The target is a Trm112 family protein from Xanthomonadales.

Target sequence: MLNPQLLDILCCPTSKVPLRLLRADELAAVNHALAQQAGDGSTPPAWEAGLVTRDRRTLYRIDAGIPVLLVDAALAVADIARFPEA

Starting nanobody binder, numbered sequentially along the chain: QVKLQESGGGLVQPGGSLRLSCASSVPVSSLMFIGWYRQAPGKQRELVAGINDVGITKYADSVKGRFTISRDDAKNTVFLQMNSLTTEDTAVYYCNALFLPRGGLLEYWGQGTQVTVSS

Co-folded model of the target and the binder:
Amino acid sequence: MLNPQLLDILCCPTSKVPLRLLRADELAAVNHALAQQAGDGSTPPAWEAGLVTRDRRTLYRIDAGIPVLLVDAALAVADIARFPEA
Amino acid sequence: QVKLQESGGGLVQPGGSLRLSCASSVPVSSLMFIGWYRQAPGKQRELVAGINDVGITKYADSVKGRFTISRDDAKNTVFLQMNSLTTEDTAVYYCNALFLPRGGLLEYWGQGTQVTVSS
């Protein structure tokens, strides 16, 4: 499990913008959008926690306390309907 | 495989200074994080200071104003300048790095260097 004190010093692997933890309302919006993914017959698992870039563009999930900092696992904030304002 | 080698520990009187070094086998600019933890006997390992790949630093509250982390990319080395030391700073100091190769976040530790602050 990654030391939680390090979460706010880590940067996005591609943009190098610093990351922060998702607030509860932001996480709820992400999970609502994931649950609304129709058309393929499967619903992705809800995120237990997550990170967003400080410019509020890119989202990464946290699995069992470990950030999943992979480009192909990232979500765009623009794709999350009703993502809360800053 | 990232290898980290600490040096610079030793015995120092209260109020003194030490400079720790951590040499990395890979460019320090390629590490997502590199920094220092410490562990005193009977206590949990705690973050002391760190620096990320773009140069942003973080310090524990107990060391702010006394310790300074710096990075020398040409030497692949991170330094911890420790000033105004007290007996509360006595611990084994470990270098720690986070590396993000394709496929996940990996963590590396040095073997540690002893710092003893005693009169």
């Amino acid at each position: 499990m990654l030391n939680p004190q390090l979460l706010d010093i880590l940067c996005c692997p591609t943009s190098k913008v610093p990351l922060r933890l998702l607030r509860a309302d932001e996480l709820a919006a992400v999970n609502h959008a994931l649950a609304q993914q129709a058309g393929d017959g499967s619903t992705p698992p809800a995120w237990e926690a997550g990170l967003v870039t400080r410019d509020r563009r890119t989202l990464y999930r946290i699995d069992a306390g470990i950030p999943v900092l992979l480009v192909d696992a990232a979500l765009a904030v623009a794709d999350i309907a009703r993502f809360p304002e800053a | 495989q990232v290898k980290l080698q600490e040096s610079g520990g030793g015995l120092v009187q209260p109020g003194g200074s030490l400079r720790l070094s951590c040499a990395s086998s890979v460019p320090v600019s390629s590490l997502m994080f590199i920094g220092w933890y410490r562990q005193a006997p009977g206590k949990q390992r705690e973050l002391v200071a760190g620096i990320n790949d773009v140069g942003i630093t973080k310090y524990a509250d107990s060391v702010k104003g006394r310790f300074t982390i710096s990075r020398d990319d040409a030497k692949n080395t991170v330094f911890l300048q420790m000033n105004s030391l007290t007996t509360e700073d006595t611990a084994v100091y470990y270098c720690n790095a986070l590396f993000l190769p394709r496929g996940g976040l990996l963590e590396y530790w040095g073997q540690g260097t002893q710092v003893t602050v005693s009169s």

All structures and binding outcomes here are computed predictions, and none comes from an experiment.

## Mutant 1: position 58

The first change is lysine 58 to histidine, in the binder's CDR2. The lysine forms a salt bridge with the target's Asp8, lies against Gln5 and hydrogen-bonds to its backbone. The change is expected to hurt, so the starting design remains the baseline. Histidine only grazes the target's Gln5 and Ile9, probably lacking the reach and charge to pair with Asp8.

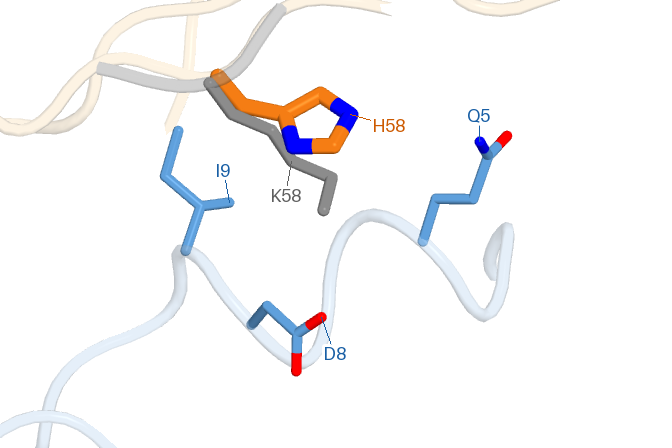
Lysine 58 to histidine near Gln5, Asp8 and Ile9, with the old side chain gray, the new one orange and target residues blue. Here and below, any dashes link polar atoms that lie close in one sampled model; a bond that most other predictions lack is treated as absent in the text.

## Mutant 2: position 54

Valine 54 to leucine lengthens a CDR2 side chain that rests on the target's Lys16. This is expected to hurt and is dropped. The mutant has no reliable pose, so crowding by leucine is only a guess.

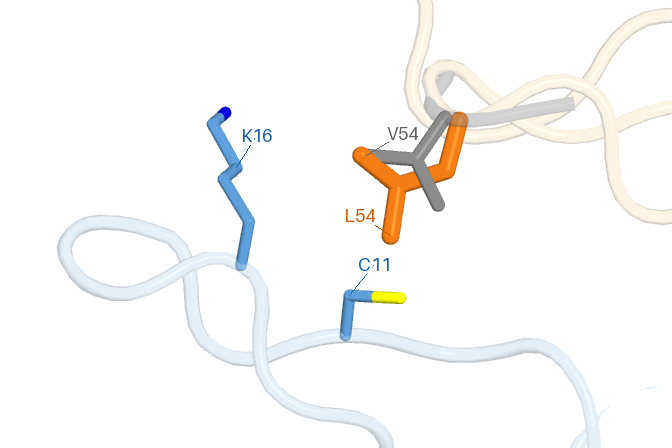
Valine 54 to leucine beside the target's Cys11 and Lys16.

## Mutant 3: positions 50 and 104

Glycine 50 to methionine in CDR2 accompanies glycine 104 to tyrosine in CDR3. The glycines only brush the target's Ile9 and Leu70, respectively. The pair is expected to help and becomes the baseline. Met50 packs against the target's Leu6 and Ile9, while Tyr104 finds no consistent partner, and neighboring contacts shift. Methionine plausibly fills a gap over the target's hydrophobic helix, though neither change is tested alone.

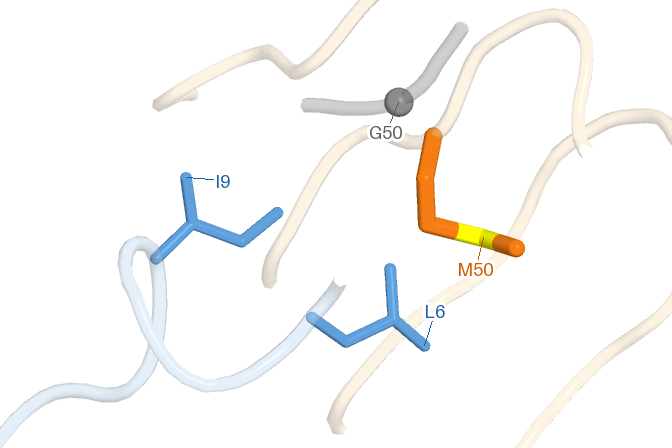
Glycine 50 to methionine beside the target's Leu6 and Ile9.

## Mutant 4: positions 98 and 103

CDR3 receives leucine 98 to isoleucine and glycine 103 to proline. The leucine skims the target's Leu2 and Leu6, and the glycine skims Ile66, Pro67 and Leu70. Little difference is expected, and the baseline stands. Ile98 settles against the target's Leu2 and Pro103 stays peripheral, so the added packing brings no evident net gain.

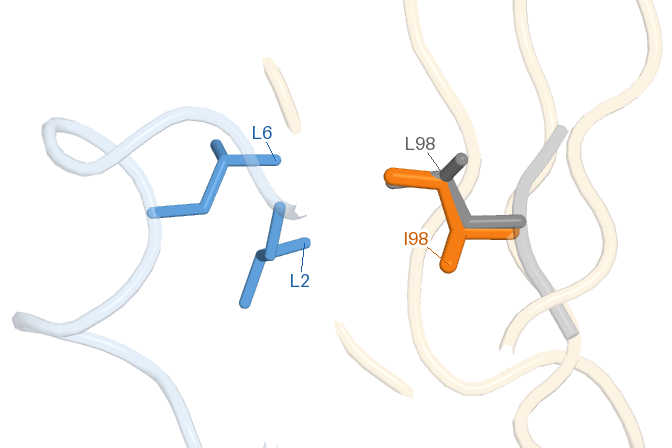
Leucine 98 to isoleucine near the target's Leu2 and Leu6.

## Mutant 5: position 101

Proline 101 to arginine replaces a CDR3 residue with no persistent target contact. The change is expected to help and joins the baseline. Arginine has no steady partner either, but the binder's Leu100 regains the target's Leu69, while the binder's Leu105 leaves Met1 and Ile66. Removing proline's backbone constraint may let the loop resettle.

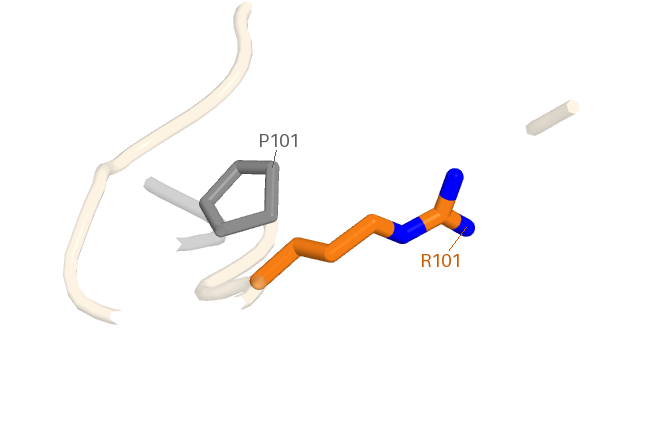
Proline 101 to arginine, with no target residue close enough to draw.

## Mutant 6: position 57

Threonine 57 to methionine alters a CDR2 residue at the fringe of the target's Ile9. It is expected to neither help nor hurt, and is not kept. Methionine remains just as marginal.

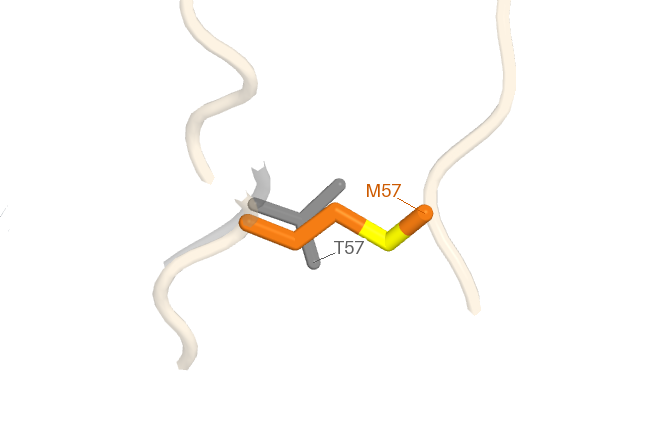
Threonine 57 to methionine, with no target residue near enough to show.

## Mutant 7: position 53

Aspartate 53 to glutamate extends the CDR2 residue that forms a salt bridge with the target's Lys16. The predicted effect is negligible, and aspartate stays. Glutamate keeps the bridge, suggesting that either acid can serve.

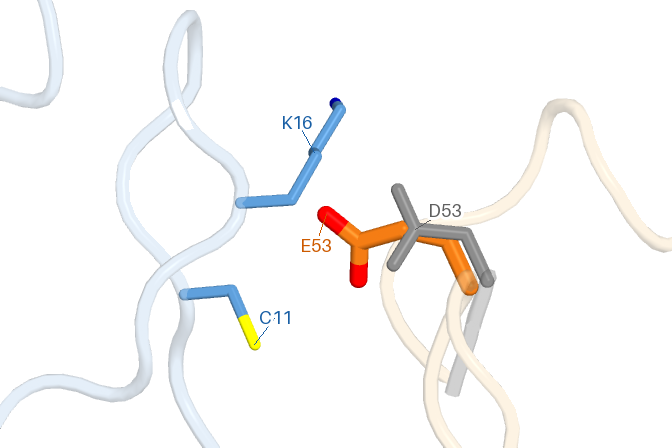
Aspartate 53 to glutamate near the target's Cys11 and Lys16.

## Mutant 8: positions 98 and 100

This mutant combines leucine 98 to phenylalanine with leucine 100 to lysine. Leu98 lightly touches the target's Leu2 and Leu6, while Leu100 packs against Pro13 and Leu69. The pair is expected to hurt badly and is discarded. Phe98 meets the target's Leu2, but Lys100 gives up the hydrophobic contacts and approaches the target's Lys16. Lost packing and charge repulsion are likely causes, though phenylalanine may contribute.

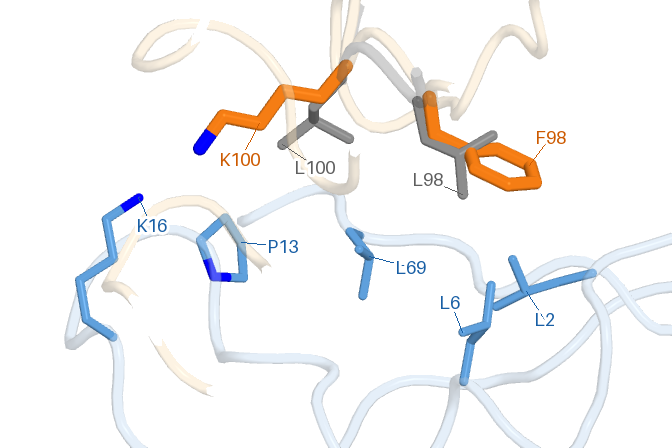
Leucine 98 to phenylalanine and leucine 100 to lysine among the target's Leu2, Leu6, Pro13, Lys16 and Leu69.

## Mutant 9: positions 98 and 104

Leucine 98 to proline is paired with tyrosine 104 to leucine. Leu98 has only its slight contacts, whereas Tyr104 now lies against the target's Ile66 and Val68. The changes are expected to hurt severely, leaving the baseline in place. No dependable pose emerges. Proline may distort the base of CDR3, but the two effects cannot be separated.

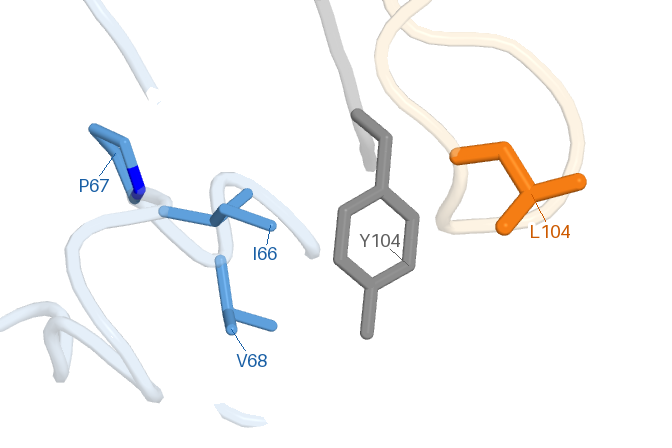
Tyrosine 104 to leucine, laid onto the earlier design's pose, near the target's Ile66, Pro67 and Val68.

## Mutant 10: positions 98 and 104

The same residues, near the target's Leu2 and Leu6 and against its Ile66 and Val68, undergo leucine 98 to histidine and tyrosine 104 to valine. This combination is expected to help, and both changes are carried forward. The binder's His98 and Leu105 now pack against the target's Leu2, while Val104 only grazes Ile66. Closer coverage of Leu2 may contribute, but Ile98 and Phe98 also reach it in mutants that bring no gain, so that contact is not a full explanation.

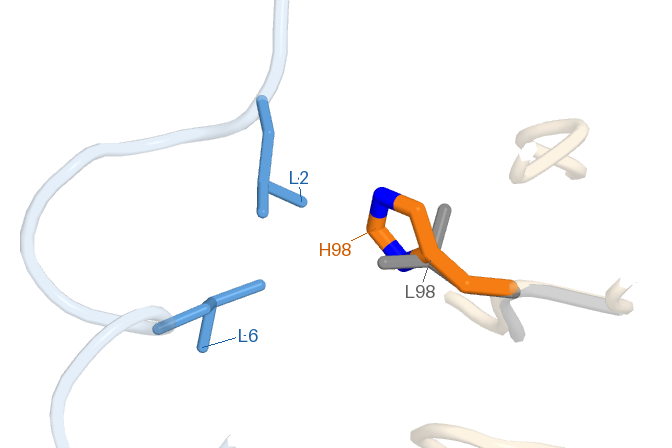
Leucine 98 to histidine near the target's Leu2 and Leu6.

## Mutant 11: position 57

Threonine 57 to methionine returns on the new baseline, where threonine still just brushes the target's Ile9. No real change is expected, and threonine is retained. Methionine again adds no firm contact.

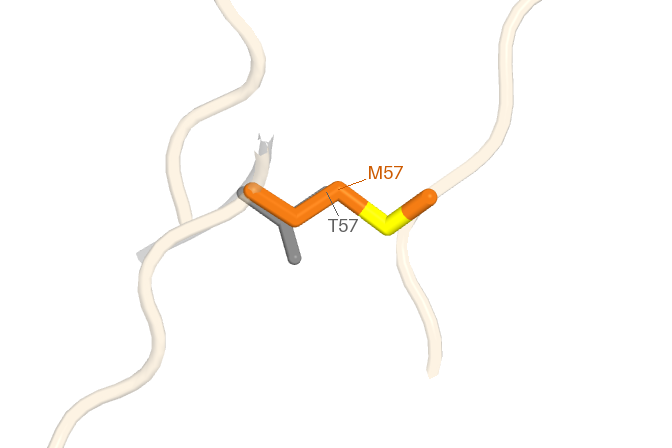
Threonine 57 to methionine, with no target residue within drawing range.

## Mutant 12: positions 52 and 53

Asparagine 52 to tyrosine and aspartate 53 to tyrosine replace residues that hydrogen-bond to the target's Ile9 backbone and pair with its Lys16, respectively. They are expected to hurt greatly and are set aside. The binding pose becomes uncertain, perhaps because two bulky rings cannot reproduce these compact polar links.

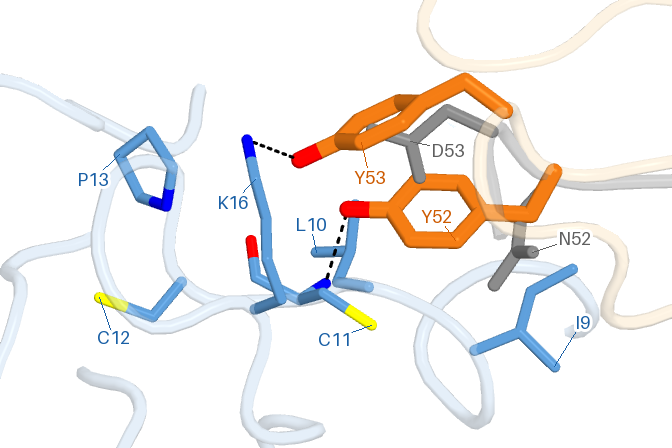
Asparagine 52 to tyrosine and aspartate 53 to tyrosine near the target's Ile9 to Pro13 stretch and Lys16.

## Mutant 13: position 33

Phenylalanine 33 to isoleucine changes the CDR1 residue covering the target's Leu6, Ile9 and Leu10. It is expected to hurt, so phenylalanine stays. Isoleucine reaches the same three residues, but surrounding contacts rearrange: the binder's Met32 trades the target's Leu10 for Pro13, and the binder's Leu47 loses Leu6. The broad ring probably fills this patch better.

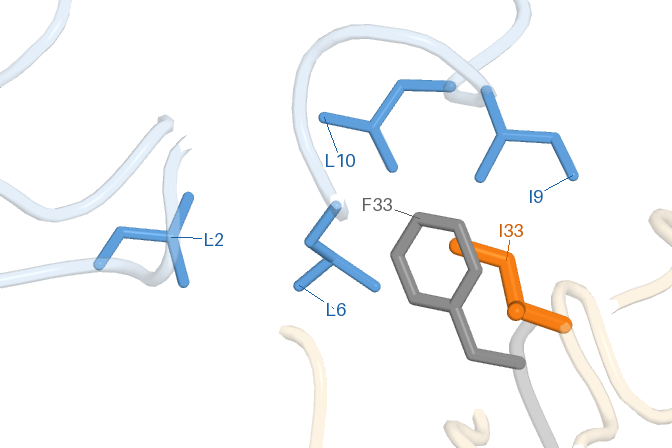
Phenylalanine 33 to isoleucine among the target's Leu2, Leu6, Ile9 and Leu10.

## Mutant 14: positions 32 and 103

Methionine 32 to phenylalanine in CDR1 comes with glycine 103 to tryptophan. The methionine touches the target's Leu10, and the glycine now makes a backbone-to-backbone hydrogen bond with the target's Leu69. The pair is expected to hurt substantially and is not adopted. Yet Phe32 adds the target's Pro13 and Leu69, and Trp103 keeps the hydrogen bond while contacting Val68, Leu69 and Leu70. These contacts do not explain the result, although the extra bulk might strain the fit.

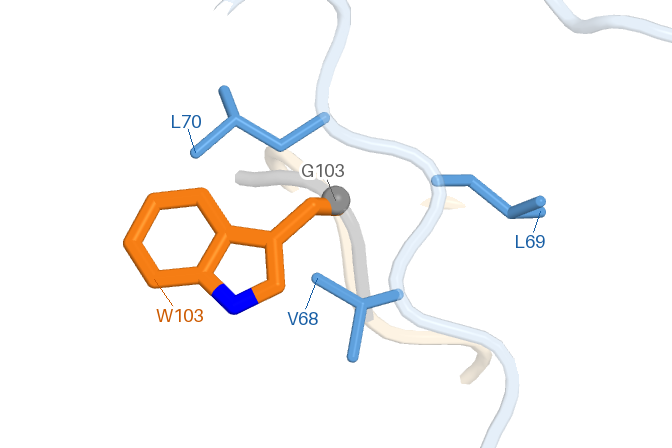
Glycine 103 to tryptophan beside the target's Val68, Leu69 and Leu70.

## Mutant 15: positions 52 and 102

Here the changes are asparagine 52 to arginine and arginine 102 to leucine. The asparagine bonds to the target's Ile9 backbone, and the CDR3 arginine skims the target's Leu70. A large loss in predicted binding follows, and the baseline holds. Leu102 stays peripheral. Arg52 keeps the hydrogen bond and reaches the target's Cys11, but the binder's Asp53 and Val54 both lose the target's Lys16. The long, positive side chain may disrupt that site.

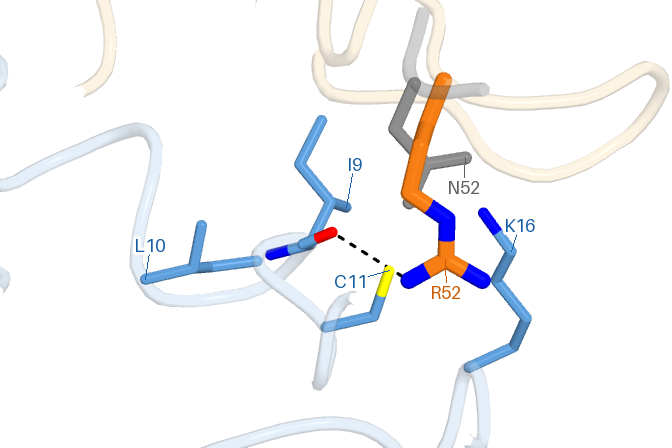
Asparagine 52 to arginine near the target's Ile9, Leu10, Cys11 and Lys16.

## Mutant 16: positions 102 and 105

Arginine 102 to serine is combined with leucine 105 to aspartate. The arginine is at the edge of the target's Leu70, while the leucine packs against its Leu2 and Leu69. This mutant is expected to hurt binding sharply and is dropped. Ser102 stays marginal, and Asp105 moves to the target's Ile66. The binder's Leu100 leaves the target's Pro13 and Leu69, and the binder's Gly103 loses its hydrogen bond. A charge on this hydrophobic surface plausibly displaces the loop.

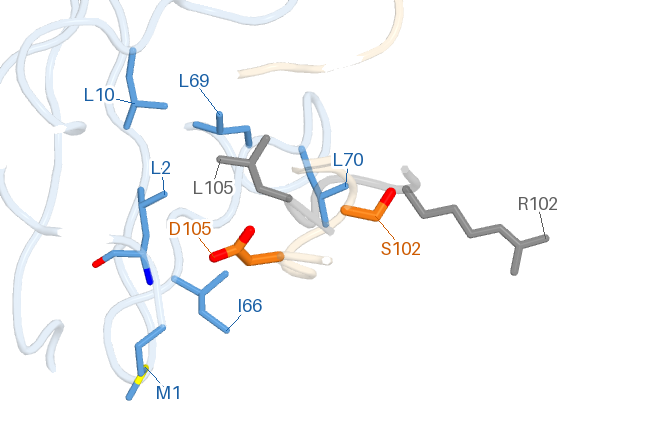
Arginine 102 to serine and leucine 105 to aspartate near the target's Met1, Leu2, Leu10, Ile66, Leu69 and Leu70.

## Mutant 17: positions 33 and 103

Phenylalanine 33 to leucine joins glycine 103 to isoleucine. The ring covers the target's Leu6, Ile9 and Leu10, and the glycine bonds to its Leu69 backbone. Together the changes are expected to hurt markedly, and neither is kept. Leu33 retains all three partners, but Ile103 touches the target's Leu70 without the hydrogen bond, and the binder's Leu105 loses Leu69. Poorer filling and an altered loop could both contribute.

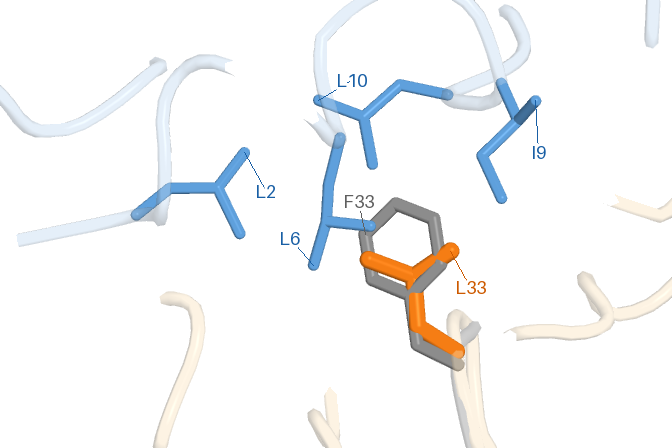
Phenylalanine 33 to leucine among the target's Leu2, Leu6, Ile9 and Leu10.

## Mutant 18: positions 33 and 53

Phenylalanine 33 to glutamine and aspartate 53 to arginine alter the residues facing the target's hydrophobic helix and its Lys16, respectively. They are expected to hurt heavily, so the baseline is unchanged. No credible pose is found. A polar group on the hydrophobic patch and a positive charge beside the lysine are both plausible causes.

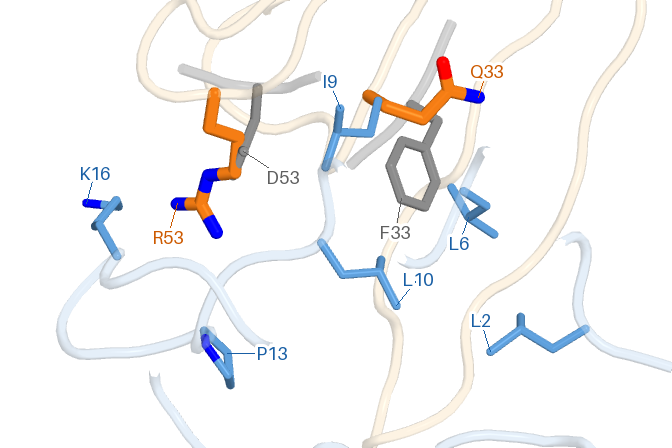
Phenylalanine 33 to glutamine and aspartate 53 to arginine near the target's Leu2, Leu6, Ile9, Leu10, Pro13 and Lys16.

## The resulting design

The best design is mutant 10, which carries Met50, His98, Arg101 and Val104. It is predicted to bind far better than the starting nanobody, with a confidently modelled interface.

Final sequence: QVKLQESGGGLVQPGGSLRLSCASSVPVSSLMFIGWYRQAPGKQRELVAMINDVGITKYADSVKGRFTISRDDAKNTVFLQMNSLTTEDTAVYYCNAHFLRRGVLLEYWGQGTQVTVSS

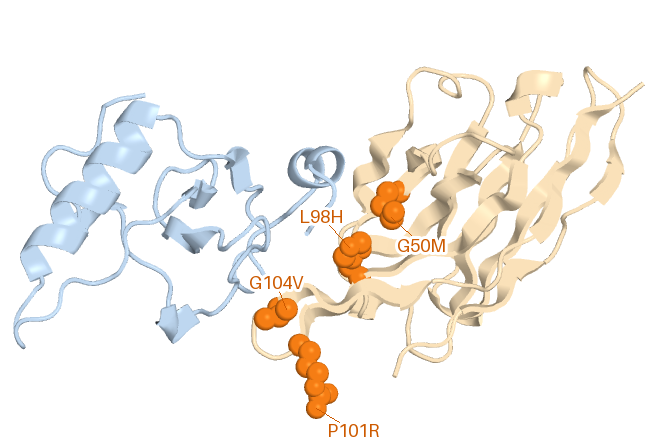
The final complex, with the target pale blue, the binder pale orange and side chains that differ from the start as orange spheres.

## What the target wants

The predictions favor hydrophobic coverage of the target's Leu6, Ile9 and Leu10, centered on an aromatic ring at binder position 33 and supported by Met32, Leu47, Met50 and Ile56. In CDR3, they favor leucines at 100 and 105 over the target's Pro13, Leu69 and Leu2, with His98 also against Leu2 and Gly103 bonded to the Leu69 backbone. Arginine is preferred to proline at binder position 101, apparently for an indirect reason.

Around this core, the predictions favor lysine at binder position 58 for the target's Asp8, either acid at 53 with valine at 54 for the target's Lys16, and asparagine at 52 for the target's Ile9 backbone. The binder's Tyr37 adds a hydrogen bond to the target's Asn3, while methionine at 57 offers nothing evident.

Although these changes are mostly tested in pairs, the predictions argue against positive charge near the target's Lys16, charged replacements for the binder's Leu100 and Leu105, proline at 98, and extra bulk at 32, 52, 54 or 103. More contacts alone do not ensure better predicted binding.